# Reshaping a minibinder for a bacterial EthD family reductase

A lone aspartate is the only charged residue in the site studied here, on a bacterial EthD family reductase. Around it lie small and polar helix residues, a few hydrophobic side chains and a short loop. We follow a 93-residue minibinder as it is changed against this surface. All structures and binding effects described here are computed predictions, not laboratory measurements.

Target sequence: MMKVVFLVKRRGDLTVEEYRQYSTDVHAPMVTGLPGLRRYVVNYSLALDESQAPAYDGLVELWFESAEAFQSAMASDAGQAAVADQANFLDTGQTVMLVVDEVSLLG

Starting binder: SKEAYVERLMAVAANIAANENNPLYQSIMIGALAEGIKFRIERDPDFTEEDREELRRGVEILERALESGDEDYGPALERFLELMARLEERIRR

Backbone model:
Amino acid sequence: MMKVVFLVKRRGDLTVEEYRQYSTDVHAPMVTGLPGLRRYVVNYSLALDESQAPAYDGLVELWFESAEAFQSAMASDAGQAAVADQANFLDTGQTVMLVVDEVSLLG
Amino acid sequence: SKEAYVERLMAVAANIAANENNPLYQSIMIGALAEGIKFRIERDPDFTEEDREELRRGVEILERALESGDEDYGPALERFLELMARLEERIRR
């Protein structure tokens, strides 16, 4: 199992609601079609304090069967289409990607 | 279509180039882009042999960047984008 995490910022010309709607309704269906994807979770940032915008608008989690499955998914037509679509709602230069070793410590 | 595919390659490459502060992401995605092109050109009958040759040149640019040990991928991505733009214009005729 290989886990990939993205921290994302929305495009500067979108509101939070426009970002969330596009991410959920338009972009996510492209991602769910990726070969070898086992789990896909999108976390939308909350503002706990009205005077502070969150540093990122979203945290995306993707679980693939293996590193080879992730590489194949990104190389596929579906993967290329999903990456190409990011420019429609994300500030892609501000995206941070982590490949992580998930350790479950409680549960 | 061929034209839509080449436009998608350019959008992917532009996304990768925009992530200039994350060379790990760039290297992974450049590899995926190159592999995707190689897979597609073997299986898509709409490409002429001239198209395939140009796409292979694009793959060579990407693969050489990965092999160089230089984590500044910007120049290679710019050359790839220029090559794809020329290919797109030729296909459009």

On the binder's first helix, R8 forms a salt bridge and a backbone hydrogen bond with that aspartate, target D77, while A11, V12 and N15 lie along the target's Q80 to Q86 stretch. Binder N19 reaches the loop at target T92. On the second helix, Y25, M29 and A32 cover hydrophobic target residues, and R40 also pairs with D77.

Each step is compared with the parent sequence, meaning the best design up to that point.

## Step 1: Y5M and Y25W

For Y5M with Y25W, the predicted binding verdict is unfavorable. Binder Y5, on the first helix, only grazes target D77 and Q80, and methionine holds no steady contact. W25 keeps the tyrosine's packing against target F6 and M97 and adds M74. However, the binder loses the R8 salt bridge to D77 and the N19 hydrogen bond to T92. The larger ring may shift the binder, though either change could be responsible. The parent stays.

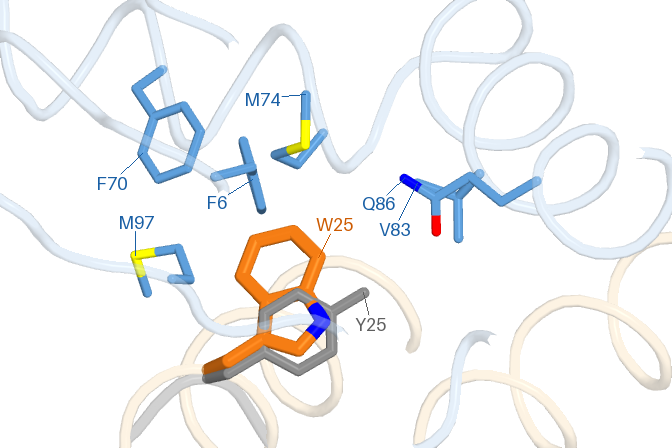
Y25W near target F6, M74 and M97, with the old side chain gray, the new one orange and target residues blue. Here and below, any dashes link polar atoms that lie close in one sampled model; the text counts only contacts that most of the models share.

## Step 2: R8Y and R40L

R8Y with R40L sends predicted binding sharply downward. Both arginines pair with target D77 in the parent, and R8 also lies against Q80 and A81. The variant has no reliable docked position, so its contacts cannot be read. Charge and shape change together here, and we cannot separate their effects.

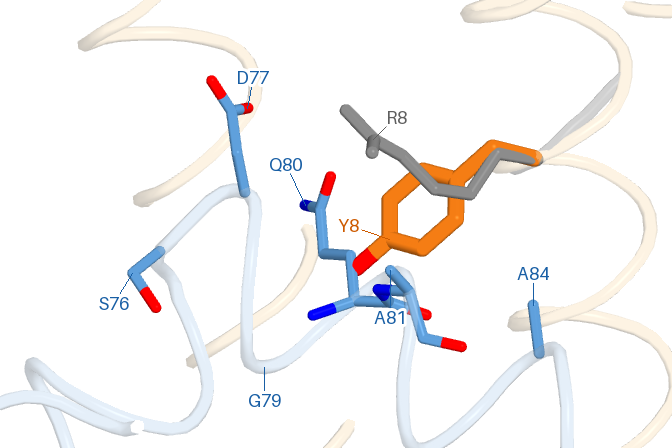
R8Y near target D77, Q80 and A81, with the variant laid onto the earlier design's pose.

## Step 3: N19D and I28L

The N19D and I28L variant is predicted to bind far less favorably than the parent sequence. In the parent, binder N19 hydrogen-bonds to the backbone of target T92, while I28, on the second helix, brushes F70 and M97. No trustworthy placement emerges for the variant. Aspartate lacks asparagine's side-chain hydrogen-bond donor, a possible cause, but leucine's different branching may also matter.

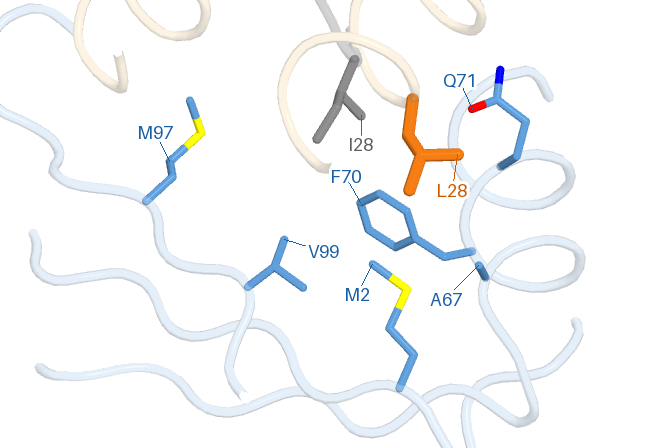
I28L near target F70, Q71 and M97.

## Step 4: N19H

With N19H, the binder is predicted to bind about as strongly as the parent sequence. Histidine keeps the hydrogen bond to the target T92 backbone and also packs against that residue, while binder N15 loses its contact there. This loop position seems to accept another side chain able to donate a hydrogen bond. With no gain, N19 stays.

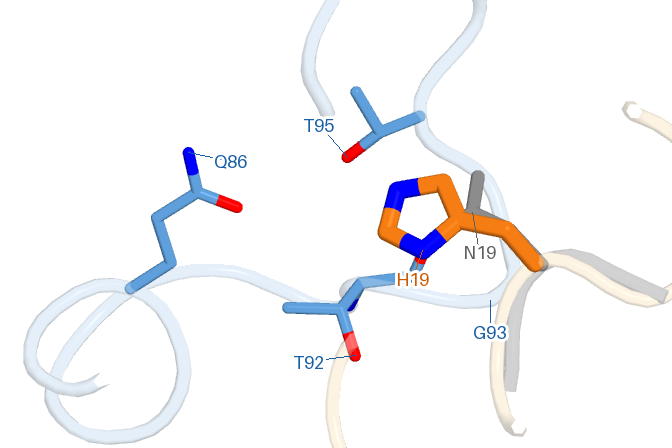
N19H near target T92, G93 and T95.

## Step 5: R8Y and M29E

The computed verdict on R8Y with M29E is strongly unfavorable. In the parent, binder M29 rests on target M74 and V83, and R8 engages D77, Q80 and A81. The variant cannot be placed with confidence. Burying glutamate against hydrophobic residues is usually costly, but R8Y also appeared in step 2 and could account for the result itself.

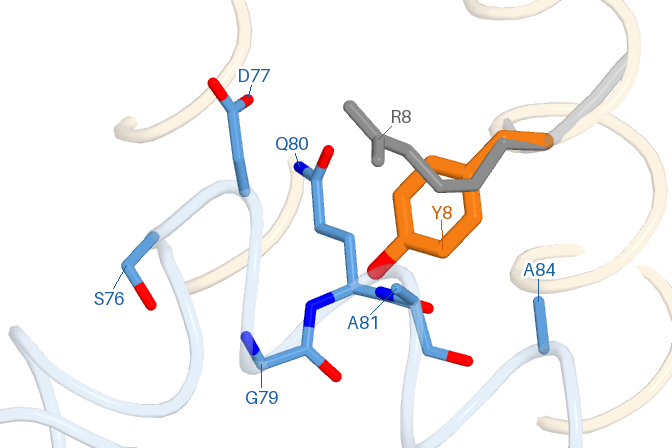
R8Y near target D77, Q80 and A81, with the variant superimposed on the earlier design's pose.

## Step 6: R8W

For R8W, the direction of predicted binding is steeply downward. Arginine's contacts with target D77, Q80 and A81 give way to an uncertain pose. This single change shows that position 8 alone can upset the modelled complex. A broad, rigid ring probably cannot lie along the target helix as a slender, flexible chain does.

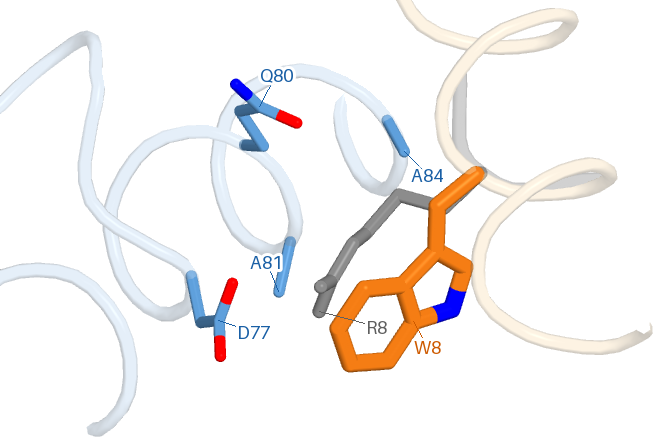
R8W near target D77, Q80, A81 and A84.

## Step 7: E35K

In complex with the target, the E35K variant is predicted to bind more favorably than the parent sequence. Glutamate, on the binder's second helix, only skims target Q71 and A75. Lysine hydrogen-bonds to S72 and packs against A75, although binder N15 loses contact with T92. The benefit may come from that packing or from removing a negative charge on the face that meets target D77. E35K is carried forward.

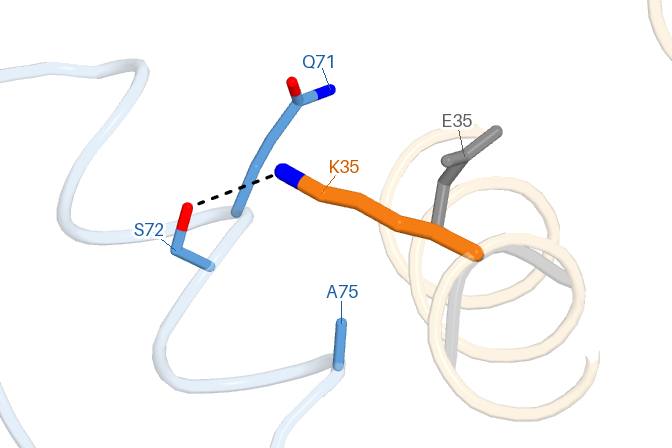
E35K near target Q71, S72 and A75.

## Step 8: R8F and A18S

The binder carrying R8F and A18S is expected to bind much more weakly than the parent sequence. F8 packs against target Q80, A81 and A84 but cannot form arginine's salt bridge. S18 turns a glancing contact with the target loop into a hydrogen bond to T92. Meanwhile, binder A11 loses A84, V12 loses V83, and R40 loses its salt bridge to D77. This suggests that the ring displaces its neighbors, although the serine's share is unknown.

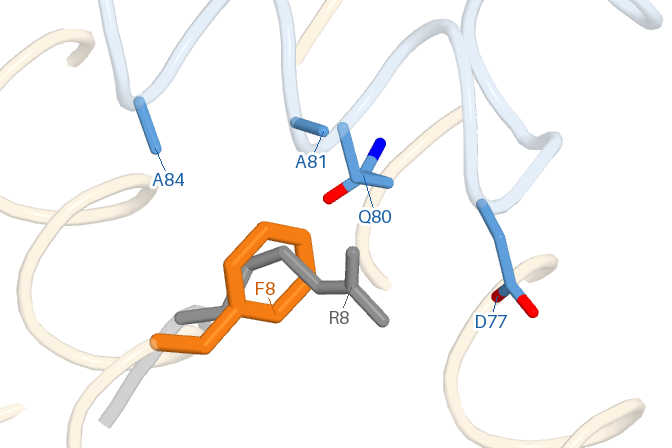
R8F near target D77, Q80, A81 and A84.

## Step 9: N15L and A32V

Looking at N15L with A32V, the predicted effect on binding is unfavorable. Leucine keeps target V83 and adds T92, but gives up asparagine's hydrogen bond to Q86. Valine adds Q71 to alanine's contacts with M74 and A75. Elsewhere, binder N19 gains a hydrogen bond to the T95 backbone and I28 meets M97, while A11 loses A84 and K35 loses S72. The added packing may not repay the lost hydrogen bonds, and neither change is kept.

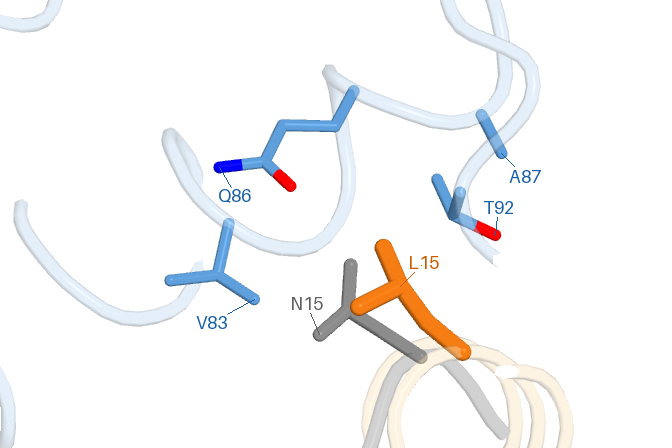
N15L near target V83, Q86 and T92.

## Step 10: R8M and F39R

R8M with F39R moves predicted binding upward. Methionine loses the salt bridge to target D77 but preserves the packing on Q80 and A81, so a flexible neutral chain appears tolerable here. Position 39, on the second helix, has no steady target contact as either residue. Binder V12 gains A84, and K35 loses its bond to S72. These contacts do not explain the improvement. Both changes enter the parent sequence.

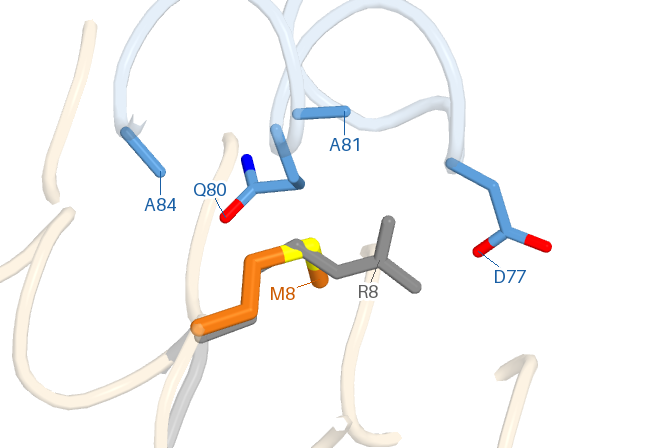
R8M near target D77, Q80, A81 and A84.

## Step 11: N15H and Y25L

The N15H and Y25L variant is modelled as binding far less favorably than the parent sequence. Histidine retains the contact with target V83 and the hydrogen bond to Q86, and adds packing on Q86 and T92. Leucine keeps M97 but no longer reaches F6. Losing that aromatic contact is a plausible cause, though the histidine could also fit poorly.

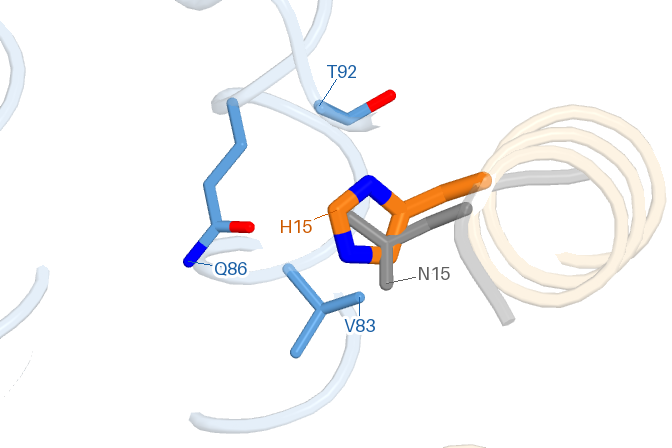
N15H near target V83, Q86 and T92.

## Step 12: L24E

With L24E, computed binding is about as strong as the parent's. Leucine, early in the binder's second helix, packs against target M97, whereas glutamate makes no lasting contact. A backbone hydrogen bond appears between binder A32 and target Q80. The leucine's contact seems dispensable, perhaps because it lies at the rim. L24 remains.

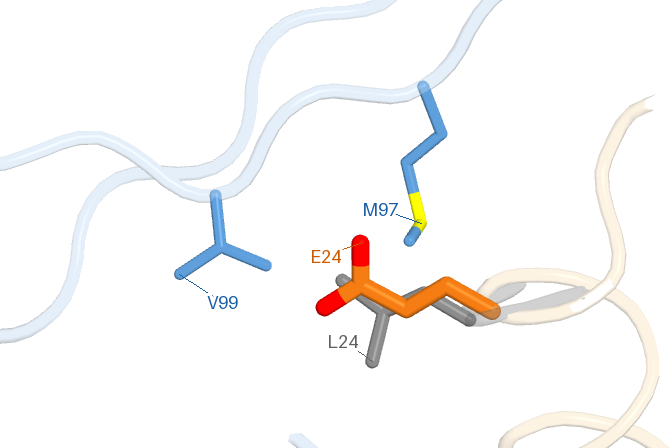
L24E near target M97 and V99.

## Step 13: I28K

For I28K, the predicted verdict is unfavorable. Binder I28 packs against target F70 in this parent, and lysine loses that contact without making another. A compact hydrocarbon side chain probably suits the phenyl ring better than a charged one that prefers water.

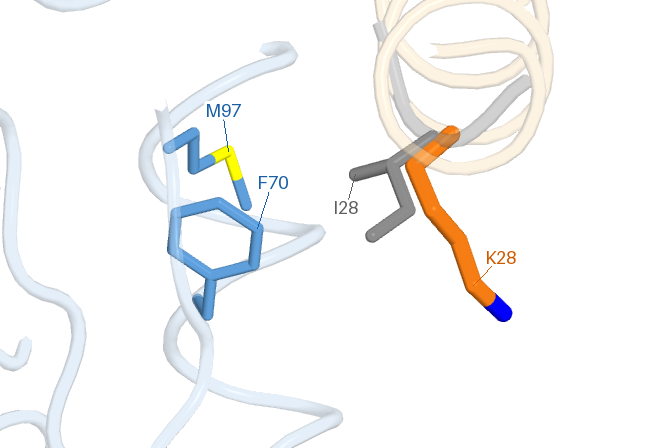
I28K near target F70 and M97.

## Step 14: K35M

K35M leaves predicted binding essentially level. Methionine keeps lysine's packing on target A75 and adds Q71, which also gains a hydrogen bond to the backbone of binder I28. Positive charge therefore seems unnecessary at position 35, and step 7 may owe more to removing glutamate or improving the packing. K35 is retained.

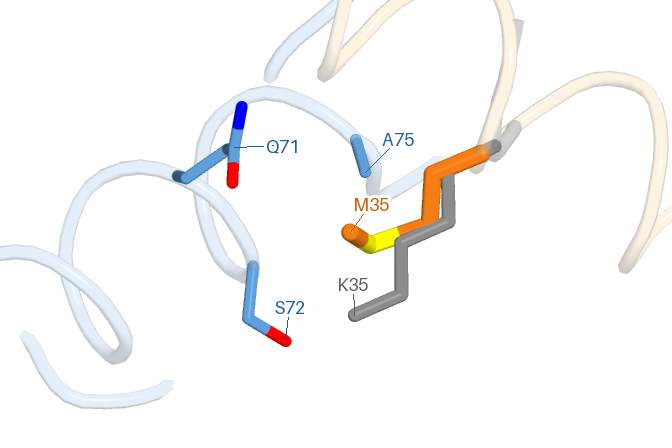
K35M near target Q71, S72 and A75.

## Step 15: L33P and G36K

The L33P and G36K variant is computed to bind much less favorably than the parent sequence. Binder L33 and G36 only lightly touch target Q80 and A75, respectively, and the variant finds no dependable pose. Proline may disrupt the second helix, while lysine may crowd a space that glycine leaves open.

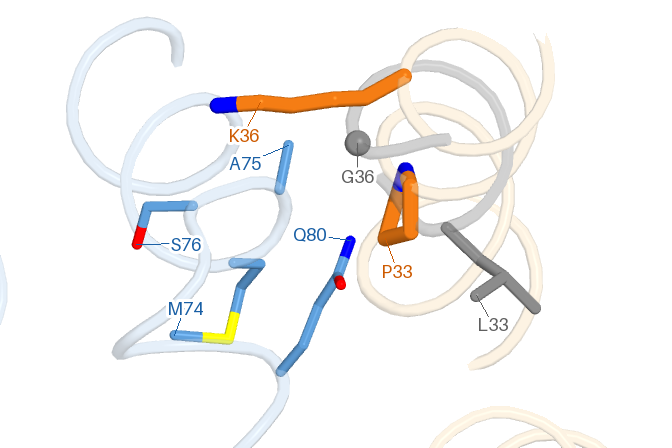
G36K and L33P near target M74, A75, S76 and Q80.

## Step 16: A11F

The A11F binder is predicted to bind far more weakly than the parent sequence. Both side chains pack against target A84, so the contacts alone do not explain the drop. The likely issue is size: two facing alanines let the helices approach closely, and a phenyl ring may hold them apart.

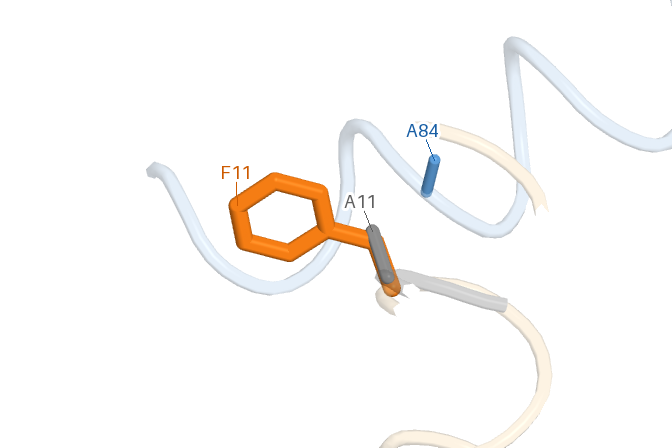
A11F beside target A84.

## Step 17: R40A

The computed binding verdict on R40A is neutral. In this parent, binder R40 only grazes target D77, and alanine has no steady contact. The salt bridge seen at the start is already absent, which may be why trimming the side chain costs so little. R40 stays.

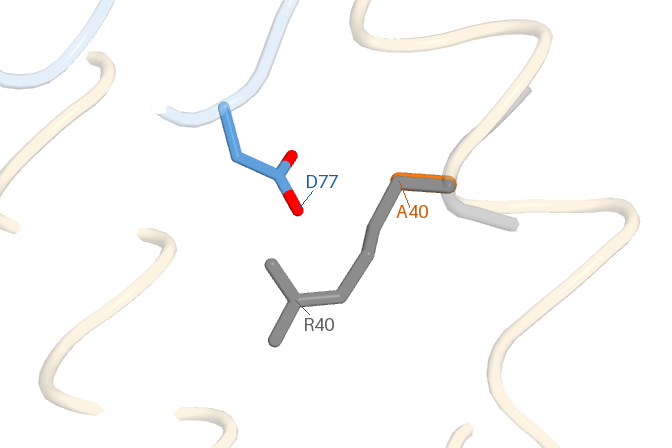
R40A near target D77.

## Step 18: R43K

R43K shifts predicted binding in neither direction. Arginine, further along the binder's second helix, makes only marginal contact with target D77, and lysine makes none that persists. Exchanging one positive residue for another seems to matter little here, and the parent is unchanged.

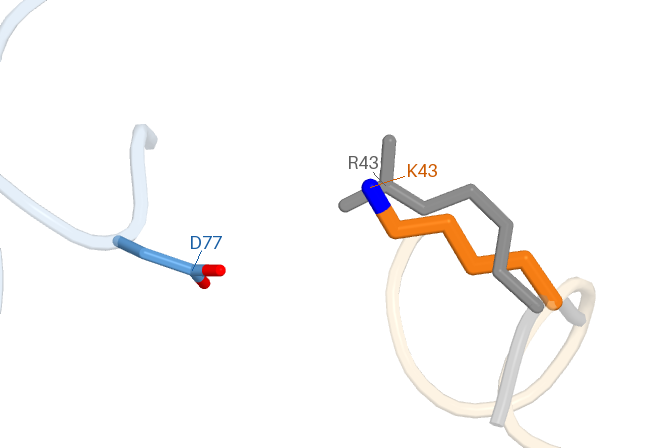
R43K near target D77.

## Step 19: M8R

In the modelled complex, the M8R variant is expected to bind more favorably than the parent sequence. Arginine packs against target Q80 and A81 as methionine did, without regaining its own salt bridge. Binder A18 now packs on T92, and I28 meets Q71 through packing and a backbone hydrogen bond, while V12 loses A84. Added positive charge near D77 may help seat the binder. The change is kept.

This design differs from the step 7 design only by F39R. The gain in step 10 therefore points to F39R, perhaps through longer-range attraction to the target.

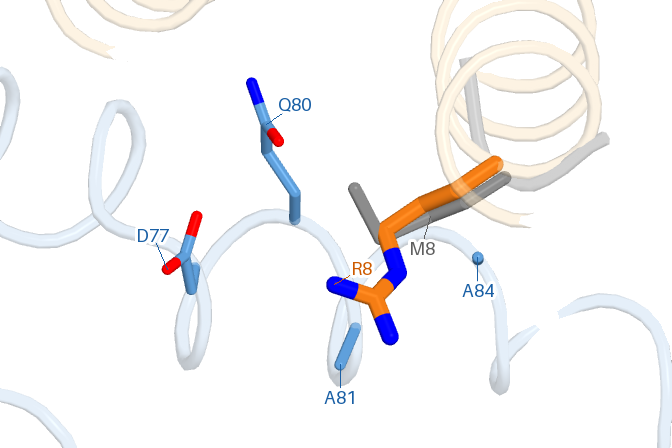
M8R near target D77, Q80, A81 and A84.

## The resulting design

The best design overall carries just E35K and F39R relative to the start, and is predicted to bind far better. Its interface is modelled with confidence, with binder R40 and R43 forming the salt bridges to target D77.

Final binder: SKEAYVERLMAVAANIAANENNPLYQSIMIGALAKGIKRRIERDPDFTEEDREELRRGVEILERALESGDEDYGPALERFLELMARLEERIRR

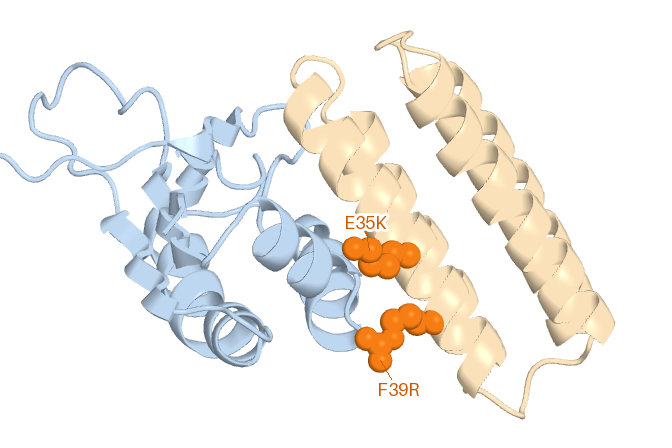
The whole final complex, with the target pale blue, the binder pale orange and side chains that differ from the start as orange spheres.

## What this target wants from a binder

Along the binder's first helix, the predictions favor a close fit. Position 8 needs a long, flexible side chain over target Q80 and A81, preferably arginine, and position 11 should stay small opposite A84. V12 covers Q80 and V83, while N15 hydrogen-bonds to Q86. At position 19, asparagine or histidine can bond to the T92 backbone.

On the second helix, the favored designs keep a hydrophobic face: Y25 on target F6 and M97, I28 on F70, M29 on M74 and V83, and A32 on M74 and A75. Only I28 among these was changed alone, so the case for the others is less direct. Lysine or methionine suits position 35, and arginine is preferred to phenylalanine at 39. Positions 24, 40 and 43 tolerated the replacements tried.

The predictions argue most clearly against aromatic rings at 8 and 11, lysine at 28 and glutamate at 35. Paired changes also suggest caution with acidic residues at 19 or 29, proline at 33 and bulk at 36. On this surface, extra contacts alone are a poor guide to predicted binding, and fit and charge appear to matter more.